Changes to a nanobody against a TfoX C-terminal domain-containing protein

The target was a TfoX C-terminal domain-containing protein from Alphaproteobacteria.

Target sequence: MPSPVSTIRNLGPAMEAAFARVDINSAEELRDLGADAAYARLLENGQRPHFIGYYVIVMGLQGRPWNDCKGEEKKALRKRFDALKAAHMDVGLSELEKILDEIGVRR

Starting nanobody, numbered sequentially along the chain: EVKLVESGGGLVQPGGSLRLSCAASGSSSGLYLMGWYRQTPGKQRDLVADIDDDGDAYYGDSVKGRFTISRDNTKNTVYLQMNSLKPEDTAVYYCYGLGPDMEEYWGQGTQVTVSS

The predicted pose of the binder on its target:
Amino acid sequence: MPSPVSTIRNLGPAMEAAFARVDINSAEELRDLGADAAYARLLENGQRPHFIGYYVIVMGLQGRPWNDCKGEEKKALRKRFDALKAAHMDVGLSELEKILDEIGVRR
Amino acid sequence: EVKLVESGGGLVQPGGSLRLSCAASGSSSGLYLMGWYRQTPGKQRDLVADIDDDGDAYYGDSVKGRFTISRDNTKNTVYLQMNSLKPEDTAVYYCYGLGPDMEEYWGQGTQVTVSS
């Protein structure tokens, strides 16, 4: 019984379309992957990173409004977001950049 | 449709200050986030600062300690106080807004020039 991604709290048609472009086509699939794996796919596909775009998903999967994200929880999520950016942005370009670095072309 | 209108750009000497303003109109709901990006020719837009509706601000490393972002939610307006300006701060500064469902809004840009 697949439900649209937009049935998840905080997520609407634009986020649903963004996830569809990375082959996440149901709320059930998004829940099974979890926020970090799902957001990593968006980053690898070139999604502009915004911390609130990440924690909106985290909160939504917990059934919570996005603006419940405060204090120590928000700080912890910032660390996770920064790690996701470091690990997943430019992954496809990273392989080419490794080759270019080996022959002395800048990254 | 949300519309972002910037003001406050201009020419200033190194060590000087400027204050940018950006007002959002056309939406009854507040934006999740408002902020500023800047761009020099041939480069990507870089985050300068942003601020959410709780007032939590985030700054790019190159402006930390010199720039202060603030937000007036009753006016849907964001401000950027830029102190201790350097020639490297010369850029087009774009107001940025992020709304529900991660919709992005951009202003037209305002030129800031820091010239010795």

All structures and binding effects here came from computation, not measurement.

The first mutant carried Glu104→Thr in the binder's CDR3 loop, where the glutamate had formed a salt bridge with target Arg48 and a hydrogen bond to target His50. The predicted consequence was weaker binding. The mutant could not be placed reliably on the target, but a short, neutral threonine probably could not replace the charge pair. The starting nanobody remained the working design.

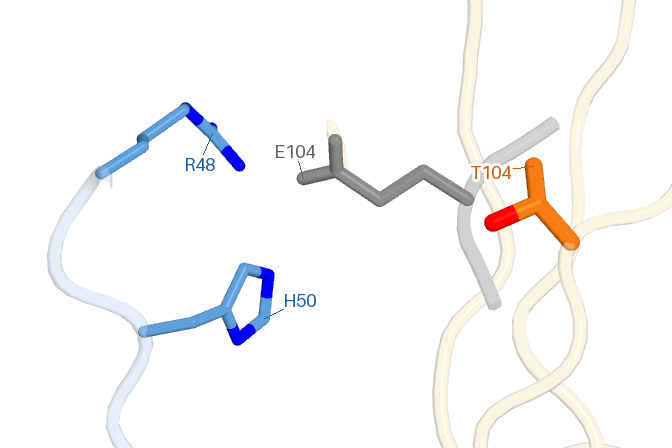
Glu104→Thr beside target Arg48 and His50, with the old side chain gray, the new one orange and target residues blue. These views use one predicted model apiece and draw its polar contacts as dashes; the text counts only contacts that most of the models share.

Next came Leu33→Phe in CDR1, with Tyr96→His and Leu98→Trp in CDR3. Leu33 had grazed target Ile52, while the other two had rested against target His50, Tyr96 with a hydrogen bond. Together, the changes lowered the binder's predicted affinity. No dependable arrangement emerged. Larger rings may have crowded this patch, though no single change could be blamed.

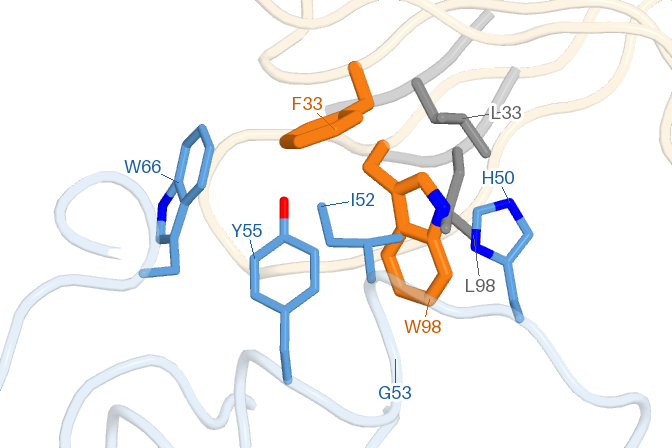
Leu98→Trp and Leu33→Phe near target His50, Ile52 and Trp66.

Another mutant combined Asp52→Tyr in CDR2 with Leu98→Asp and Asp101→Arg in CDR3. Asp52 had paired with target Lys74, Leu98 had touched target His50, and Asp101 had hydrogen-bonded to the target backbone at Gly12, Ala14 and Met15. The computed result was a step back from the working design. Its binding geometry was uncertain, but removing two well-partnered aspartates was a plausible cost.

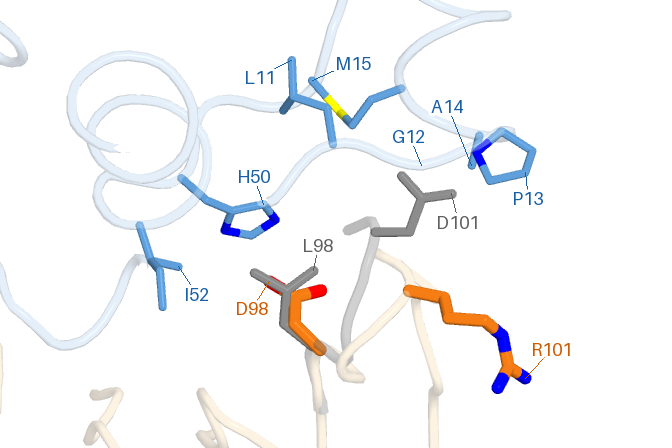
Asp101→Arg and Leu98→Asp, laid onto the earlier pose, near target Gly12, Ala14, Met15 and His50.

Then came Tyr32→Trp in CDR1, Tyr58→Glu in CDR2 and Leu98→Val. Tyr32 had lain against target Ile52 and Trp66, Tyr58 against target Arg78, and Leu98 against target His50. Stronger binding was predicted, and this became the working design. Trp32 kept the tyrosine's partners and added target Val56, while Glu58 formed a salt bridge with target Arg78. Val98 made no lasting contact, but binder Met102 now met target His50. A broader ring and a new charge pair could both have helped.

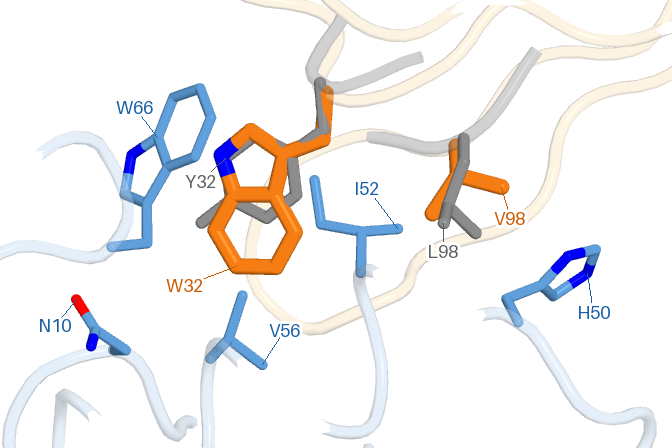
Tyr32→Trp and Leu98→Val near target His50, Ile52, Val56 and Trp66.

Trp32→Phe then altered the binder ring that spanned target Ile52, Val56 and Trp66. This change decreased the modelled affinity. Phenylalanine kept Ile52 and Trp66 but missed Val56, which binder Met102 picked up, and binder Asp101 lost its hold on target Ala14. The larger tryptophan apparently filled this hydrophobic patch better.

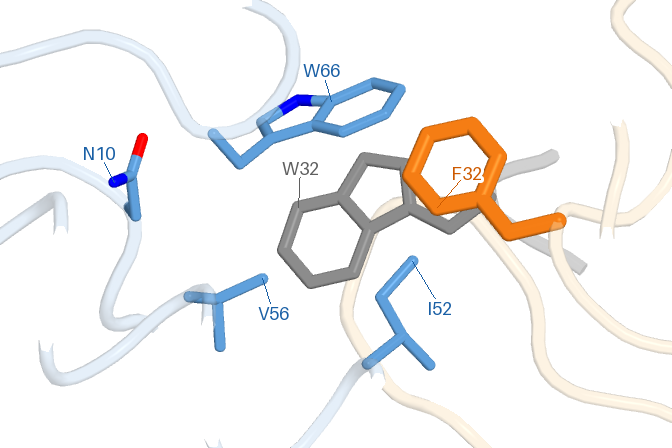
Trp32→Phe beside target Ile52, Val56 and Trp66.

In CDR2, Asp54→Tyr replaced an aspartate that made salt bridges with target Lys70 and Lys74. The mutant was predicted to fall behind the working design. Tyrosine instead hydrogen-bonded to the backbone of target Asn67. The cost may have come from putting a bulky, neutral ring beside the lysines with nothing to offset the lost attraction.

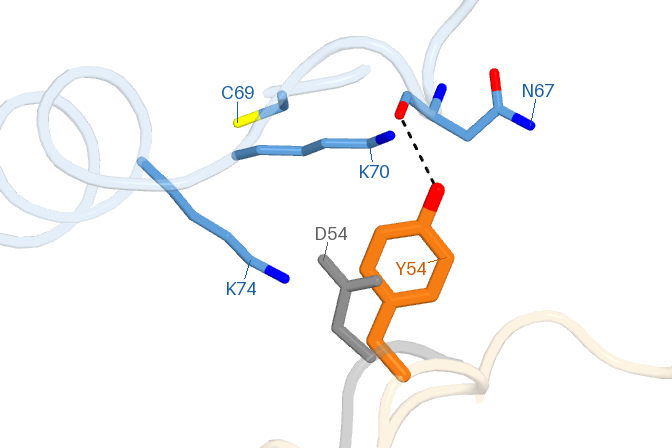
Asp54→Tyr near target Asn67, Lys70 and Lys74.

Glu58→Asp shortened the binder side chain paired with target Arg78. Predicted binding was preserved, and the working design kept Glu58. Aspartate made the same salt bridge, suggesting that charge mattered more than length opposite a flexible arginine.

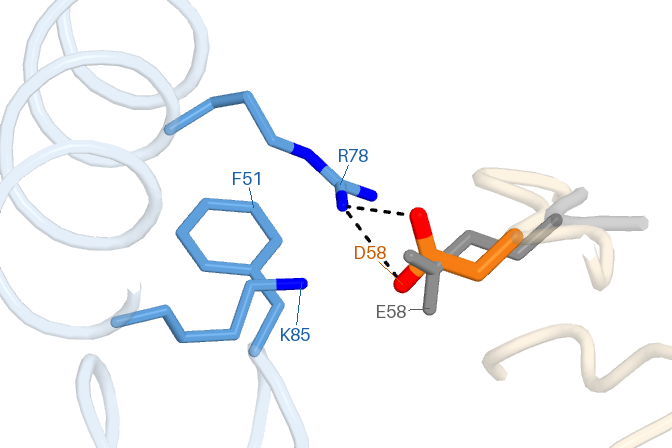
Glu58→Asp near target Arg78 and Lys85.

The next mutant joined Asp52→Glu, Asp53→Val, Asp54→Pro and Tyr96→Asp. On the target, the old residues had respectively engaged Lys74, Trp66, both Lys70 and Lys74, and His50. The set left computed affinity about the same and was not kept. The binder shifted, and Glu52 held target Lys74 while adding packing and a hydrogen bond with target Tyr55. Val53 and Pro54 had no stable partners and Asp96 only brushed target His50, but binder Glu104 gained a hydrogen bond to that histidine. Gains may have balanced losses.

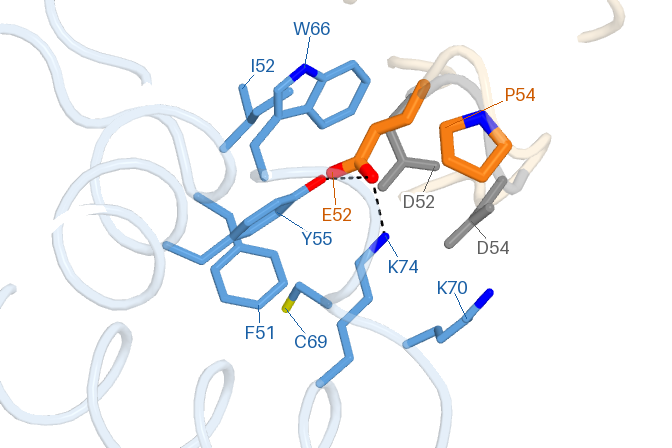
Asp52→Glu and Asp54→Pro near target Tyr55, Lys70 and Lys74.

Asp53→Phe, alone, changed a CDR2 residue that leaned on target Trp66. The prediction was level with the working design, so Asp53 stayed. Phenylalanine leaned on the same tryptophan, suggesting that extra hydrophobic surface offered little here.

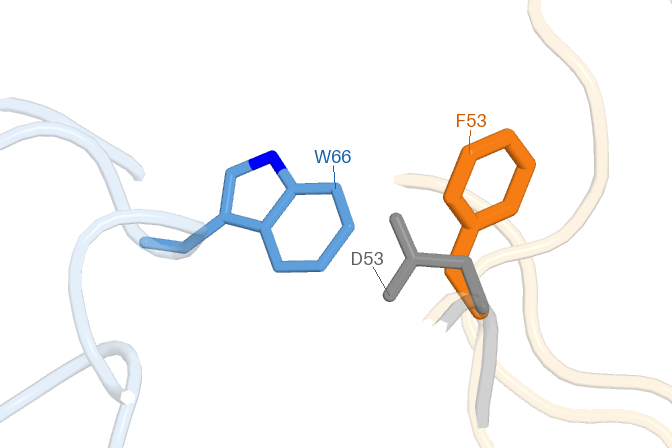
Asp53→Phe beside target Trp66, with the old binder laid onto the new pose.

Trp32→Ala, Asp50→Arg, Asp53→Ser and Glu103→Leu came together. Trp32 had covered target Ile52, Val56 and Trp66, and Asp53 had also met Trp66. Binder Asp50 and Glu103 had only skimmed target His50 and Ala14, respectively. The expected consequence was much weaker binding. No trustworthy complex emerged. Stripping away the tryptophan ring was a likely contributor, as was adding arginine against a positively charged site.

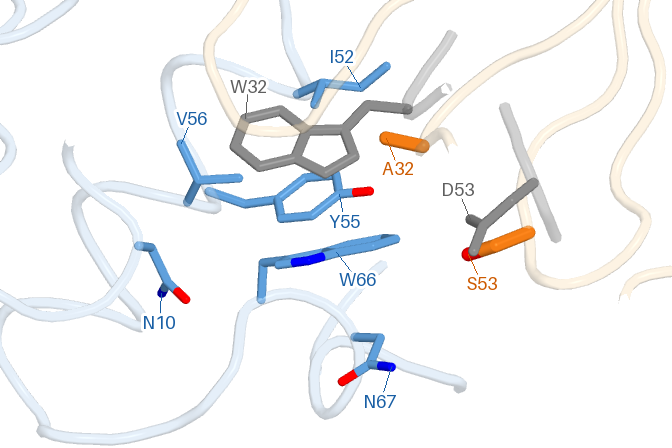
Trp32→Ala and Asp53→Ser near target Ile52, Val56 and Trp66.

Asp101→Leu replaced the CDR3 residue hydrogen-bonded to the target backbone at Gly12, Ala14 and Met15. The change reduced the binder's predicted affinity, and left its position unresolved. These target residues lay at the start of a helix, where exposed backbone NH groups typically welcome a carboxylate. Leucine's side chain could accept no hydrogen bonds, which probably explained the loss.

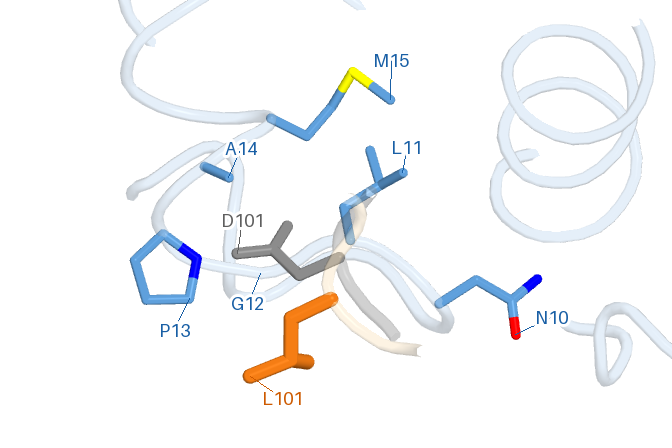
Asp101→Leu beside target Gly12, Pro13, Ala14 and Met15.

Nearby, Glu103→Ile changed a binder residue that had scarcely reached target Ala14. This was a predicted improvement on the working design, and it was carried forward. Isoleucine settled against Ala14, while binder Asp101 gained contact with target Pro13 and framework Trp106 with target Arg48. A nonpolar side chain presumably suited alanine's methyl group better than a charged one.

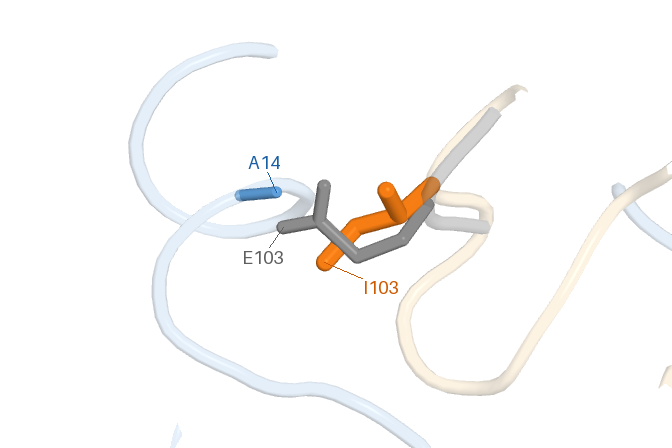
Glu103→Ile beside target Ala14.

Leu33→Asp, Asp53→Gly, Asp54→Asn and Ile103→Thr followed. Leu33 had packed against target His50 and Ile52, Asp53 against target Trp66 and Ile103 against target Ala14, while Asp54 had paired with target Lys70 and Lys74. Modelled binding weakened sharply. Asp33 retained only Ile52, binder Gly53 and Thr103 lost their partners, and Asn54 made only glancing contacts. Lost salt bridges, lost packing and a charge beside hydrophobic Ile52 could all have contributed.

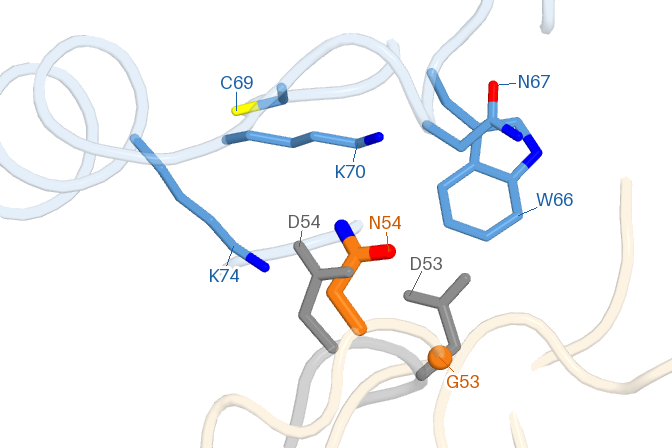
Asp54→Asn and Asp53→Gly near target Trp66, Asn67, Lys70 and Lys74.

Another mutant carried Asp50→Gly, Asp52→Ala and Glu104→Val. Asp50 had lightly touched target His50, whereas Asp52 and Glu104 had formed salt bridges with target Lys74 and Arg48, respectively. These changes greatly decreased computed affinity. The new contacts could not be established, but removing acids opposite two separate positive patches was a likely cause.

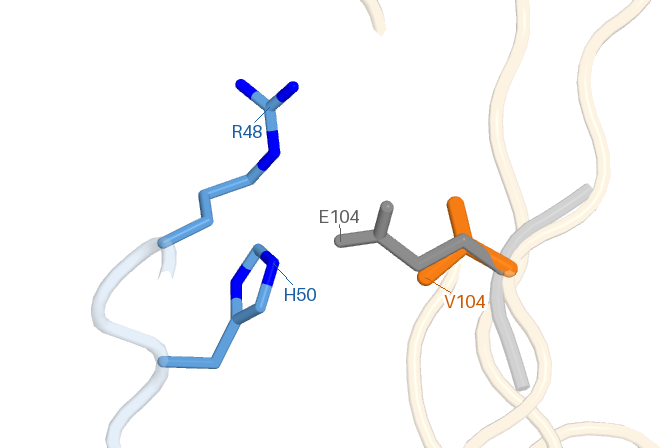
Glu104→Val, laid onto the earlier pose, near target Arg48 and His50.

Next were Leu31→Ile, Leu33→Ser, Asp53→Asn and Gly99→Thr, spread across all three binder loops. Leu31 and Gly99 had lacked lasting contacts, Leu33 had rested on target His50 and Ile52, and Asp53 on target Trp66. The prediction was a large advance, and this mutant became the working design. Ile31 and Asn53 had no steady partners, and Ser33 and Thr99 merely grazed target Ile52.

Elsewhere, binder Trp32 gained a hydrogen bond to target Tyr55 while leaving Val56, and binder Asp56 packed against target Lys74. However, binder Tyr96 lost its hydrogen bond to target His50, and binder Glu58 approached the like-charged target Asp82. The loops may have settled more favorably, but the contacts did not explain so large a gain.

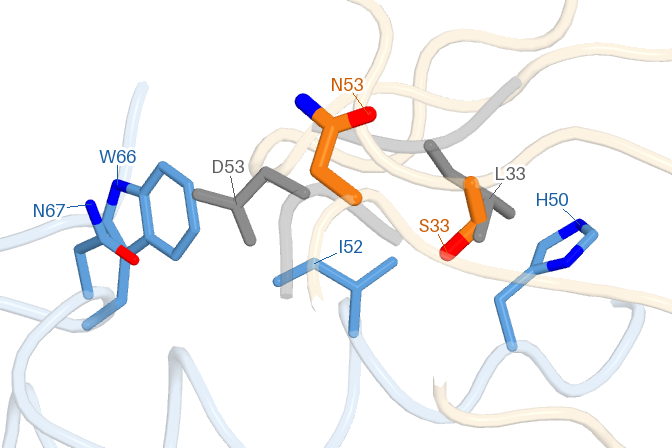
Leu33→Ser and Asp53→Asn near target His50, Ile52 and Trp66.

Trp32→Tyr, Glu58→Tyr and Val98→Leu then restored three starting residues. Trp32 had engaged target Ile52, Tyr55 and Trp66, Glu58 had paired with target Arg78 and Lys85, and Val98 had come to touch target His50. The predicted consequence was far weaker binding. Tyr32 lacked the hydrogen bond to Tyr55, and Tyr58 lay against Arg78 without salt bridges, although Leu98 added contact with target Ile52. The lost polar interactions probably outweighed that packing, but the three changes were not separated.

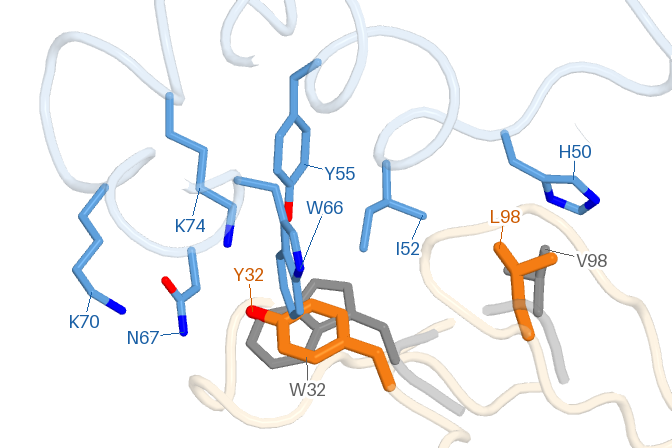
Trp32→Tyr and Val98→Leu near target His50, Ile52, Tyr55 and Trp66.

The best design overall therefore carried Leu31→Ile, Tyr32→Trp, Leu33→Ser, Asp53→Asn, Tyr58→Glu, Leu98→Val, Gly99→Thr and Glu103→Ile. It was predicted to bind far better than the starting nanobody, with a confidently modelled interface.

Final sequence: EVKLVESGGGLVQPGGSLRLSCAASGSSSGIWSMGWYRQTPGKQRDLVADIDNDGDAEYGDSVKGRFTISRDNTKNTVYLQMNSLKPEDTAVYYCYGVTPDMIEYWGQGTQVTVSS

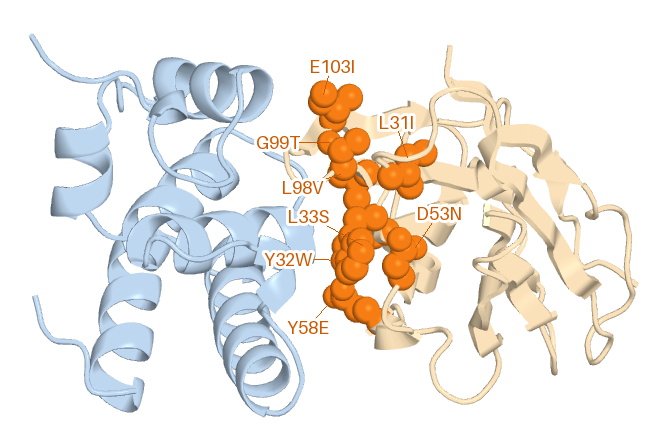
The whole final complex, with the target pale blue, the binder pale orange and side chains that differ from the start as orange spheres.

Taken together, the predictions favored a binder that met this target's positive charges with acids: Asp52, Asp54 and Asp56 around target Lys70 and Lys74, glutamate or aspartate at position 58 opposite target Arg78, and Glu104 opposite target Arg48. They also favored Asp101 against the target backbone at Gly12, Ala14 and Met15, a broad tryptophan at position 32 over target Ile52 and Trp66, and nonpolar isoleucine at 103 beside target Ala14.

Binder position 53 seemed tolerant, and Asp54 and Tyr96 could be replaced without predicted loss in a mutant that gained other contacts. The predictions argued against shrinking Trp32 or removing the acids at 101 and 104. Less certainly, because those changes came in groups, they also argued against large rings or negative charges at binder positions 33 and 98, facing target His50 and Ile52.